# A nanobody against a fungal glycolipid transfer protein domain

The starting design is a 120-residue nanobody resting against a helical surface of its target, a glycolipid transfer protein domain-containing protein from Rhizoctonia solani. All complexes here are models, and every binding outcome is a prediction drawn from them.

Target sequence: MSNFIQSLKKSFVDVPVTEDGVDTASFLEASEGLVELFQHFNATAFAPVKNDLTTNIGKVRTRLTSHPTESVTLEKLIEKEKKEKKQPATEGLMWLLRGLSFTGKALQHCQADKTAEIADGFNSSYTQTLQPHHGILVKGVFSLAMKACPYRKDFYEKIGSPPDDQLNAWLGALDAIVARMDVFYKAGGYGEVYKPKK

Starting nanobody: QVQLVESGGGLVQPGGSLRLSCAASGFTLENYTDSWVRQAPGEGFEWVSSILNDDLTADGDSAKGRFTTSRDDAKNTLYLQMSNLQPEDTGVYYCATVSLDAISSDIFSWGQGTQVTVSS

Structure prediction before any mutation:
């Protein structure tokens, strides 16, 4: 039986990134693949995270579908939507990148520290990614999610114990895309993905 | 109509105990993330605790070891059992809920609060 990485329809490693930008369709497909990780978590406790990712994928896909030639890359999508009265896909993409980074950095933490439990990874990534953008009651939602995390051993077994090189390549590709997009958002005044904790 | 009503606040001496209640009407608490928050005089809101629809609870730093959050689904009521109360626990205590199906960060419902005063 293949592991989670091998079973992906689209890996972040295979998302085209050129001088023109990150391929929108490939990025969305890869993002949907990451959402499938949440099938291994407590459904009720993680529903807000999973639903947030799914909704924001939908916002970007709606723009891609309605304006396909203008939206071939994420950067072009953002630039063209800026010219309109409202920017739902630009805002949705910003939150999608934050949520993907939240998940990716949690697993990177677990890859870097083999003694870390899944909850340790998410606690670390929450402070780096989502916490600066959330209000008081969302702290409760995330605290409950942290307590509902599977044990490391059980989670890794459920995803088929992918070799470190496969998992790290996938996580690294995601991290590179997020970092690129943060630079793009900031430079163009579209917002930001990373925000220093204050 | 959706409503949360807190009760059980009052004046208590340091070291004392109180049990707060939050009765919900118009919706079922079991389907939400239910929380206690508080506001001390002249300060912002502080998250106290949250409970999901089973034994899963989480506490803020100030509540750990002293406060216990529970829910009675038959009575559709959220509880906060507070012990070893200190003057810094003085404030207005609110119950609030967030929908599990909502993506927005909006609070689904928020009560009017009950006053807790810890004073010798």
């Amino acid at each position: 039986m293949s592991n989670f990485i091998q079973s992906l329809k689209k890996s972040f490693v295979d998302v085209p990134v050129t001088e023109d930008g990150v391929d929108t369709a490939s990025f969305l497909e890869a993002s949907e693949g990451l959402v499938e990780l949440f099938q291994h978590f407590n459904a009720t406790a993680f529903a807000p995270v999973k639903n947030d990712l799914t909704t924001n994928i939908g916002k970007v896909r709606t723009r891609l579908t309605s304006h396909p030639t203008e939206s071939v890359t994420l950067e072009k999508l953002i630039e063209k939507e800026k010219k309109e009265k409202k920017q739902p896909a630009t805002e949705g993409l910003m939150w999608l990148l934050r949520g993907l980074s939240f998940t990716g950095k949690a697993l990177q933490h677990c890859q870097a520290d083999k003694t870390a439990e899944i909850a340790d990874g998410f606690n670390s990534s929450y402070t780096q990614t989502l916490q600066p953008h959330h209000g008081i009651l969302v702290k409760g939602v995330f605290s409950l999610a942290m307590k509902a995390c599977p044990y490391r051993k059980d989670f890794y077994e459920k995803i088929g114990s992918p070799p470190d090189d496969q998992l790290n390549a996938w996580l690294g590709a995601l991290d590179a895309i997020v970092a690129r997009m943060d630079v793009f958002y900031k430079a163009g005044g579209y917002g930001e993905v990373y925000k220093p904790k204050k | 109509q959706v409503q949360l009503v807190e009760s059980g606040g009052g004046l208590v001496q340091p070291g004392g105990s109180l049990r707060l209640s939050c009765a919900a009407s118009g919706f079922t608490l079991e389907n939400y993330t239910d929380s206690w928050v508080r506001q001390a005089p002249g300060e912002g809101f502080e998250w106290v605790s949250s409970i999901l629809n089973d034994d899963l609870t989480a506490d803020g730093d100030s509540a750990k070891g002293r406060f216990t959050t529970s829910r009675d689904d038959a009575k559709n009521t959220l509880y906060l059992q507070m012990s070893n109360l200190q003057p810094e626990d003085t404030g207005v205590y609110y119950c609030a809920t967030v929908s599990l199906d909502a993506i927005s960060s909006d609070i689904f419902s928020w009560g009017q609060g009950t006053q807790v005063t810890v004073s010798s």

Residues are numbered sequentially along each chain, not by an antibody scheme. The nanobody's framework W47 lies against target I136, G140 and S143. In CDR2, S50, L56 and A58 cover a stretch of the target from G140 to A148, the T57 backbone hydrogen-bonds to target K147, and L52 reaches target T44 and A45. T33 of CDR1 touches target V141. A96, V98 and I107 of CDR3 join framework W110 around target L137, while I103 extends to target D52.

Each trial mutates the best nanobody so far, the parent, and is compared with it.

## CDR2 and the target's L144 region

Trial 1 combines L52A, L56Y and L100A, and is predicted to impair binding severely. In the parent, L52 rests on target T44 and A45, L56 on target K147 and A148, and L100 skims the surface from target T44 to N51. The variant cannot be placed reliably, so its contacts are unknown. Removing nonpolar bulk in two places while adding an aromatic ring in another may disturb the fit, but no single mutation can be blamed.

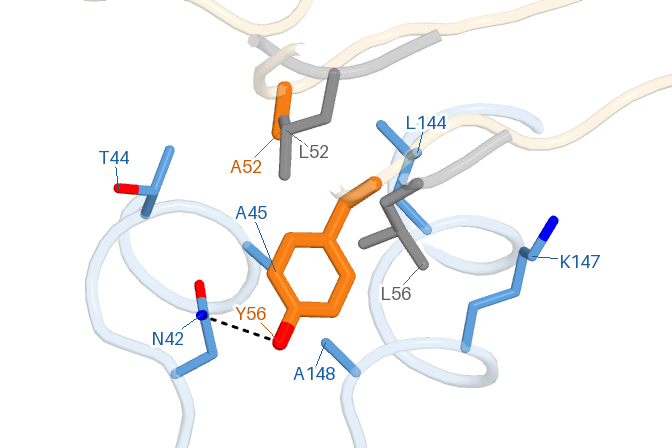
L56Y and L52A near target T44, A45, K147 and A148, with old side chains in gray, new ones in orange and target residues in blue. Throughout, dashed lines are the polar contacts of just the one model drawn; only those that persist from model to model count as bonds in the text.

Trial 2, with L52D, L56Q and S105E, comes out far behind in the prediction. The new aspartate leaves target T44 and A45 for L144, a greasy partner poorly suited to a charge. Q56 gives up target K147 and A148 and only grazes L144, which the nanobody's S50 also loses. Position 105 makes no lasting contact before or after. The nanobody's D54 gains a hydrogen bond to target T44, but this apparently cannot offset the poorer nonpolar packing.

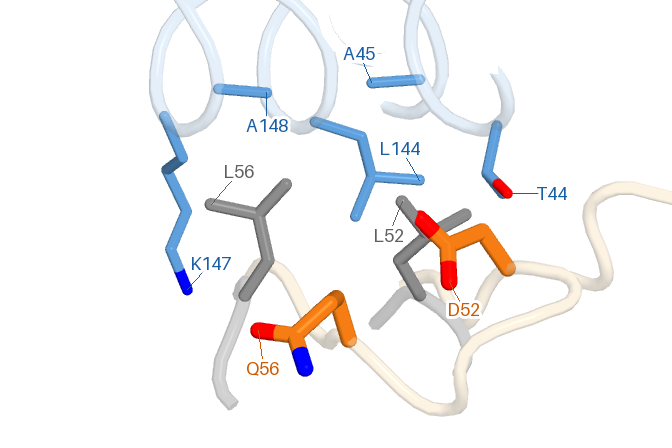
L52D and L56Q with target T44, A45, L144, K147 and A148.

## CDR3 and its neighbors

Trial 3 tests V98L alone and leaves predicted affinity about the same. Valine contacts target L137, whereas the longer leucine reaches V141. Trading one hydrophobic partner for another seems an even exchange, and the parent stays.

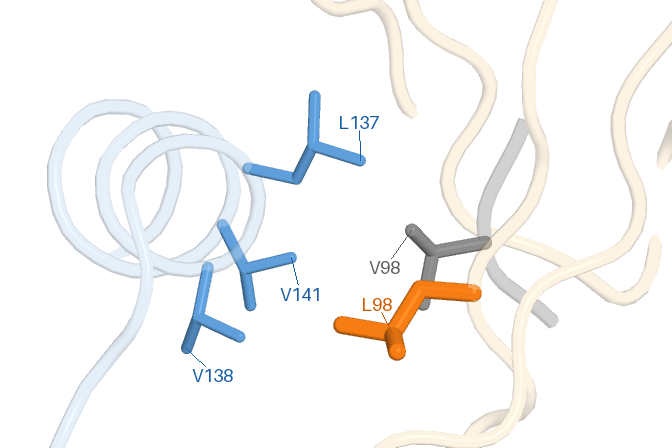
V98L beside target L137, V138 and V141.

In trial 4, S35R, I103V, S105Y and I107L together are expected to reduce affinity sharply. The parent's S35 and I107 border target L137, I103 meets target D52, and S105 has no regular partner. No dependable model of the new complex emerges. A long, charged arginine beside L137 is a plausible problem, though the other mutations could contribute.

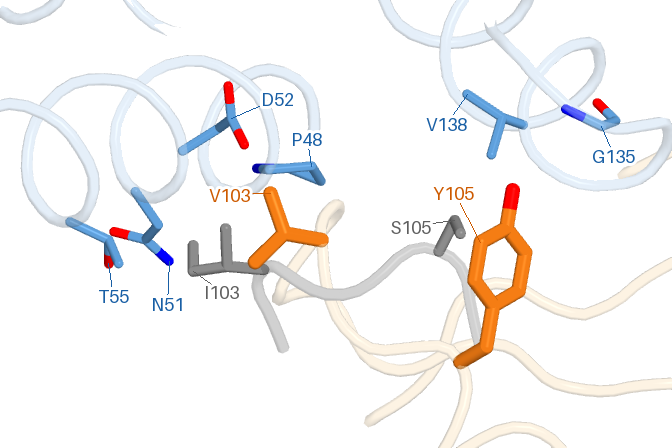
I103V and S105Y laid onto the parent's pose, near target P48, N51, D52, T55, G135 and V138.

## Across the CDR loops

Trial 5 brings S50R, L52A, L56F and I103P, and falls far behind in the prediction. Its placement is too uncertain to read contacts from. In the parent, the small S50 sits against target G140 and L144, where an arginine may have no room. The variant also alters both CDR2 leucines and puts a backbone-restricting proline where I103 meets target D52, so there are several possible causes.

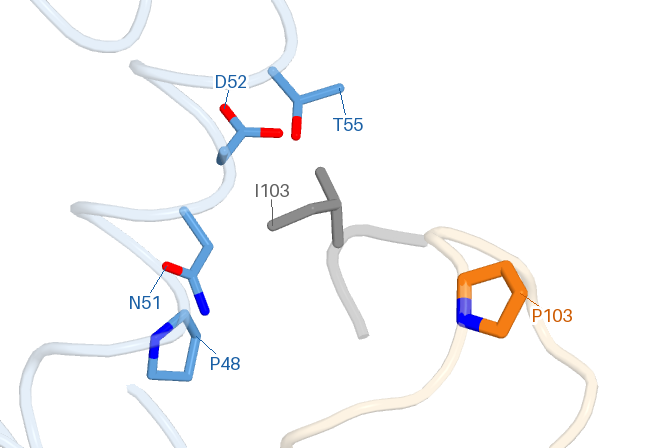
I103P laid onto the parent's pose, with target P48, N51, D52 and T55.

S35A, N53I, T57K and V98L make up trial 6, which is predicted to impair binding greatly. Again the model settles on no trustworthy arrangement. V98L is neutral alone, which shifts suspicion to the others or to the combination. In the parent, S35 and N53 only brush target L137 and T44, respectively, and T57 bonds to target K147 through its backbone. A lysine could keep that bond in principle, but would bring positive charge close to K147.

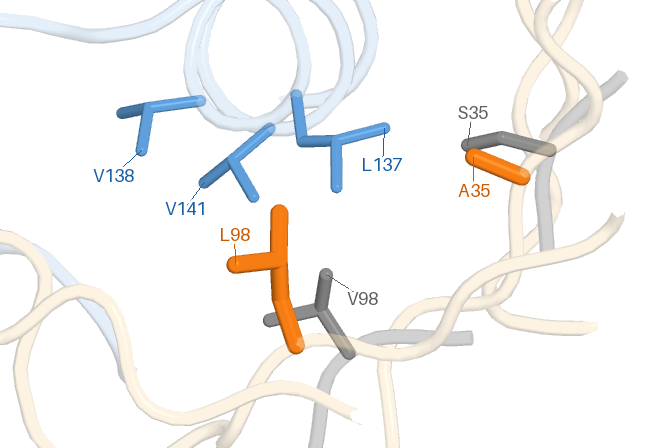
V98L and S35A near target L137, V138 and V141.

Trial 7 introduces T33I, L52N and L100A, and is expected to enhance affinity. I33 keeps the contact with target V141, now with a wholly nonpolar side chain that should suit valine. N52 touches target T44, A45 and L144 only lightly, and A100 just reaches target A47 and P48. Elsewhere, the nanobody's D54 hydrogen-bonds to target T44 and its I103 gains target F142.

The credit cannot be divided, and the D54 bond is no guarantee, since it also forms in trial 2. Still, neither leucine at 52 nor leucine at 100 is indispensable. This variant becomes the parent.

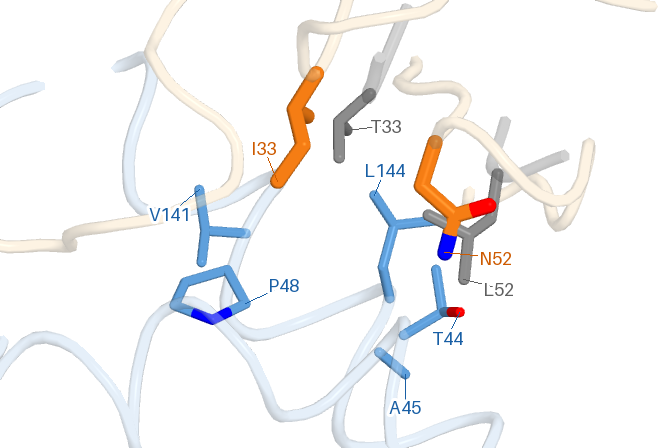
L52N and T33I with target T44, A45, P48, V141 and L144.

## The CDR3 tip and the polar patch around target D52

With V98L, S99D and S104E, trial 8 comes out about level in the prediction. L98 touches target L137 and V138, and position 99 stays off the target. Where S104 merely grazes target D52, the longer E104 lies against D52 and W95 and hydrogen-bonds to target N56. That puts two negative charges close together, which may cancel the benefit. The nanobody's A100 settles against target P48, while its I103 loses F142. The parent is unchanged.

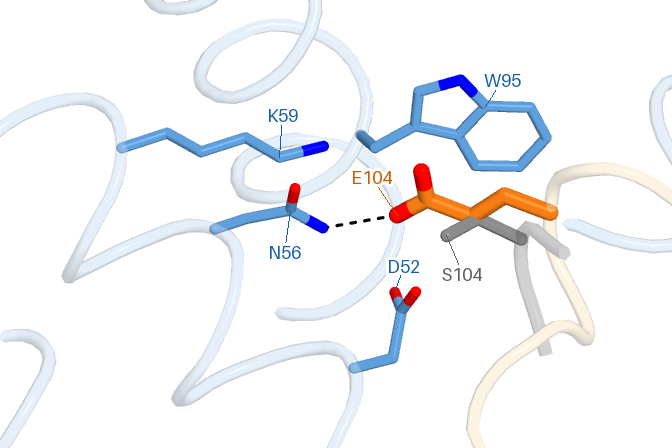
S104E among target D52, N56, K59 and W95.

Trial 9 pairs V98L and S104E with S105T, and again predicted binding hardly moves. L98 stays on target L137, and T105, like the serine before it, finds no stable partner. This time E104 forms a salt bridge with target K59 as well as touching W95, but it remains near target D52. Attraction and repulsion may roughly balance in this mixed-charge patch. These mutations are not kept.

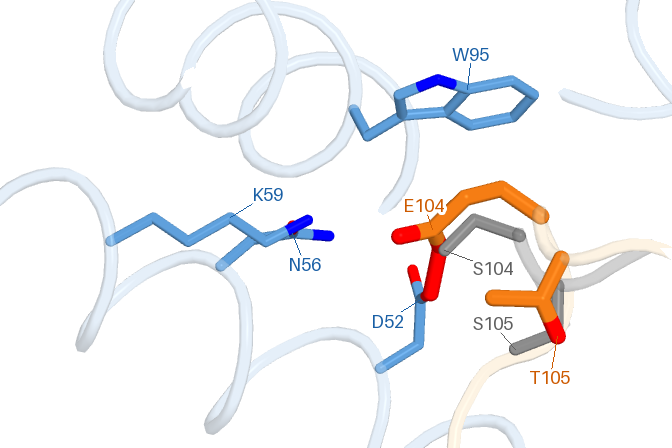
S104E and S105T with target D52, N56, K59 and W95.

Trial 10 makes S50R, L56K, D101W and I103F, and a large reduction in affinity is expected. The variant has no reliable position on the target. In the parent, S50 lies against target G140 and L144, L56 against target L144 and K147, and D101 lightly meets target A47, P48 and N51. I103 nestles among target P48, D52, H134, V138 and F142. Positive charges near K147 and large rings at the CDR3 tip could each be hard to accommodate.

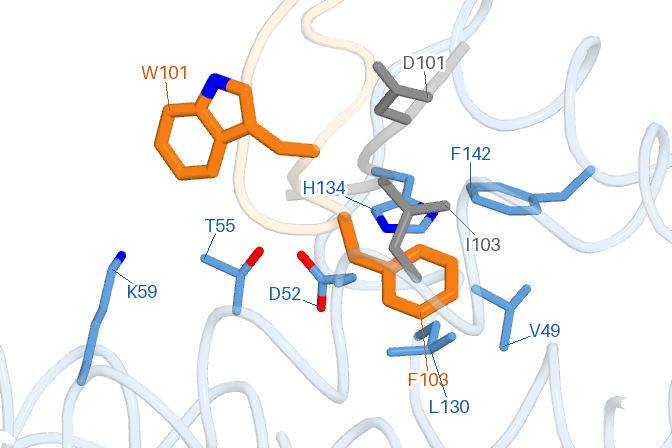
I103F and D101W with target V49, D52, T55, K59, L130, H134 and F142.

Trial 11, carrying N53Q, V98L, A102D and S104E, comes out ahead in the prediction. The longer Q53 rests on target T44, which asparagine only brushed. D102 loses alanine's faint contact with target P48 and presumably faces solvent, a comfortable place for a charge. L98 remains on target L137, and E104 behaves as in trial 8, bonding to target N56 beside D52 and W95. Once more, A100 gains target P48 and I103 loses F142.

Because V98L and S104E bring no net gain in trials 8 and 9, N53Q and A102D are the likelier contributors, though neither is tested alone. All four mutations carry forward.

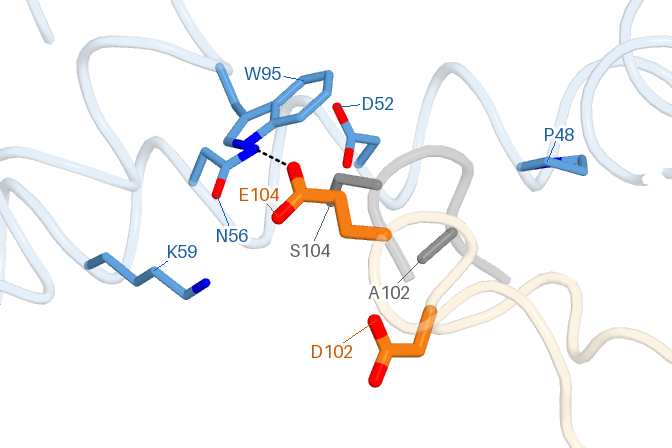
S104E and A102D near target P48, D52, N56, K59 and W95.

## The CDR3 base and target L137

Trial 12 is the single mutation I107A, and it is predicted to improve binding. Isoleucine presses against target L137, while alanine hardly reaches it, and the nanobody's W110 gains contact with target I136. The smaller side chain may relieve crowding and let the framework settle against the helix. Whatever the mechanism, this gain belongs to I107A, which joins the parent.

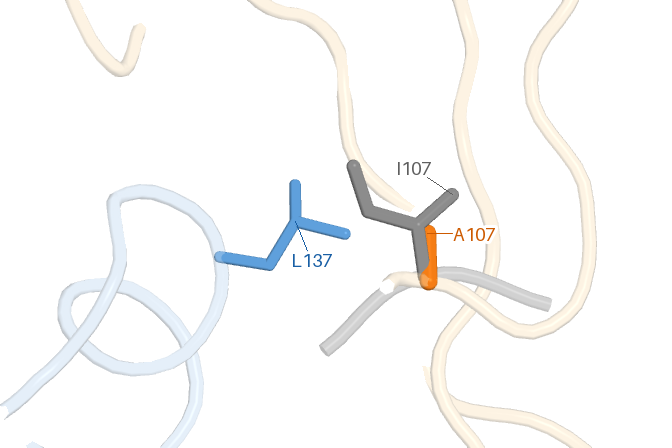
I107A beside target L137.

## CDR3 along target P48 and N51

Trial 13 combines E30S, D101T and S105T, and is expected to reduce affinity. In the current parent, D101 hydrogen-bonds to target N51, as does the backbone of A100. T101 only grazes N51, and A100 loses both its bond and its contact with target P48. Positions 30 and 105 have no persistent contacts in either design, so the likeliest explanation is that threonine cannot replace aspartate's carboxylate in holding the loop to N51.

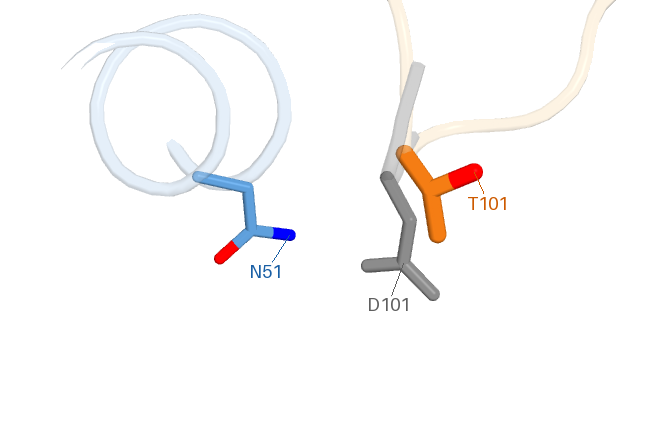
D101T next to target N51.

I103M, alone in trial 14, comes out behind in the prediction. Isoleucine contacts target P48 and D52. Methionine keeps these, adds target V49, H134, V138 and V141, and makes a backbone hydrogen bond to H134, while the nanobody's L98 picks up V138. But A100 and D101 lose their bonds to target N51, A100 leaves P48, and the nanobody's D102 moves against the like-charged target D52. The wider reach seems to pull the loop out of a better arrangement.

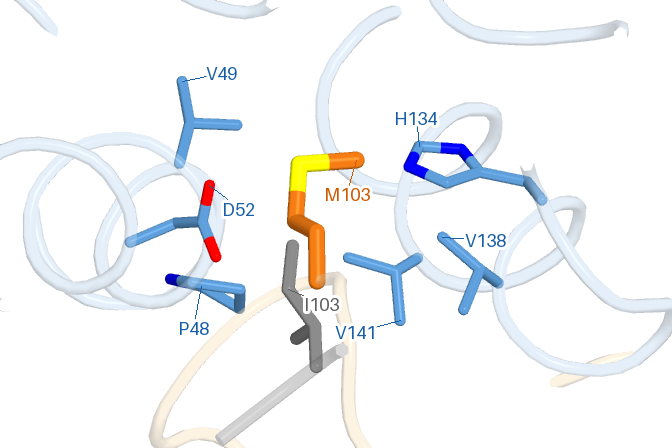
I103M among target P48, V49, D52, H134, V138 and V141.

Trial 15 applies S35G, L56F, A100G and I103L, and is predicted to impair binding heavily. G35 loses serine's slight touch on target L137, and F56 trades target L144 and K147 for A148. G100 loses target P48 and the backbone bond to N51, perhaps because glycine loosens the loop. L103 adds target V49, F142 and a backbone bond to target D52, and framework F45 gains target I136. As in trial 14, however, the nanobody's D102 ends up near target D52, and the added contacts apparently fail to compensate.

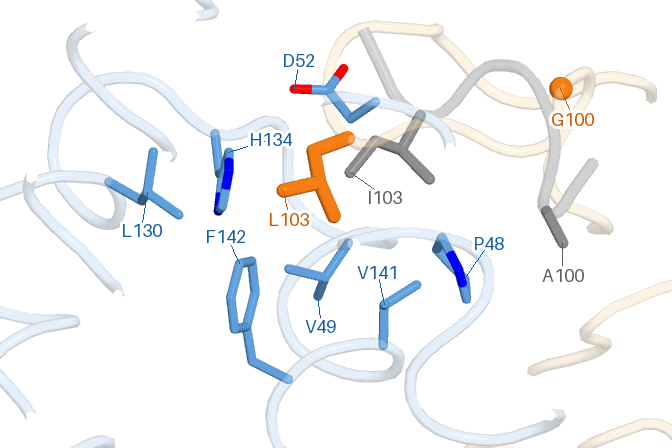
I103L and A100G with target P48, V49, D52, L130, H134, V141 and F142.

## The whole interface

The best design is the one from trial 12, carrying T33I, L52N, N53Q, V98L, L100A, A102D, S104E and I107A. It comes out far ahead of the start in the prediction, and its interface is modeled with confidence.

Final nanobody: QVQLVESGGGLVQPGGSLRLSCAASGFTLENYIDSWVRQAPGEGFEWVSSINQDDLTADGDSAKGRFTTSRDDAKNTLYLQMSNLQPEDTGVYYCATLSADDIESDAFSWGQGTQVTVSS

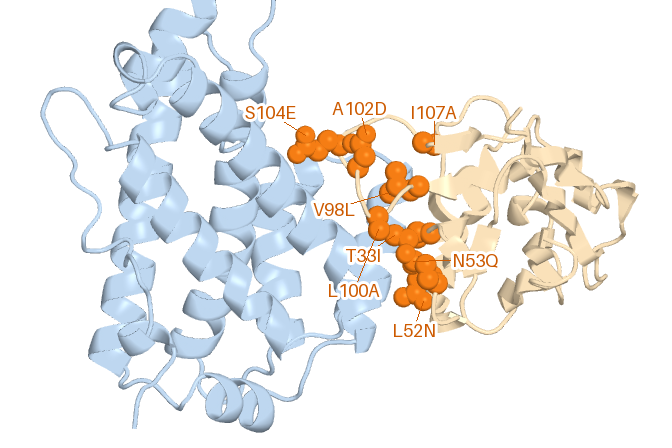
The final complex, with the target in pale blue, the nanobody in pale orange and side chains that differ from the start as orange spheres.

The predictions favor close, uncrowded packing along the target from I136 to K147. The nanobody's W47 and W110 supply aromatic surface at target I136, A96 and L98 cover L137, and alanine does better than isoleucine at 107. In CDR2, the favored pattern is small residues at 50 and 58, leucine at 56 and the T57 backbone bond to K147, with the polar Q53 and D54 meeting target T44.

At the CDR3 tip, the models favor A100 and D101 hydrogen-bonded to target N51, and isoleucine at 103 against target P48 and D52. Glutamate at 104 is tolerated and can reach target N56 or K59, but shows no clear benefit of its own.

The predictions argue against replacing I103, giving up the N51 bonds, or drawing the nanobody's D102 toward target D52. Every variant that changes S35, S50 or L56 also falls far behind, though always with other mutations present, so those positions call for caution more than a firm rule.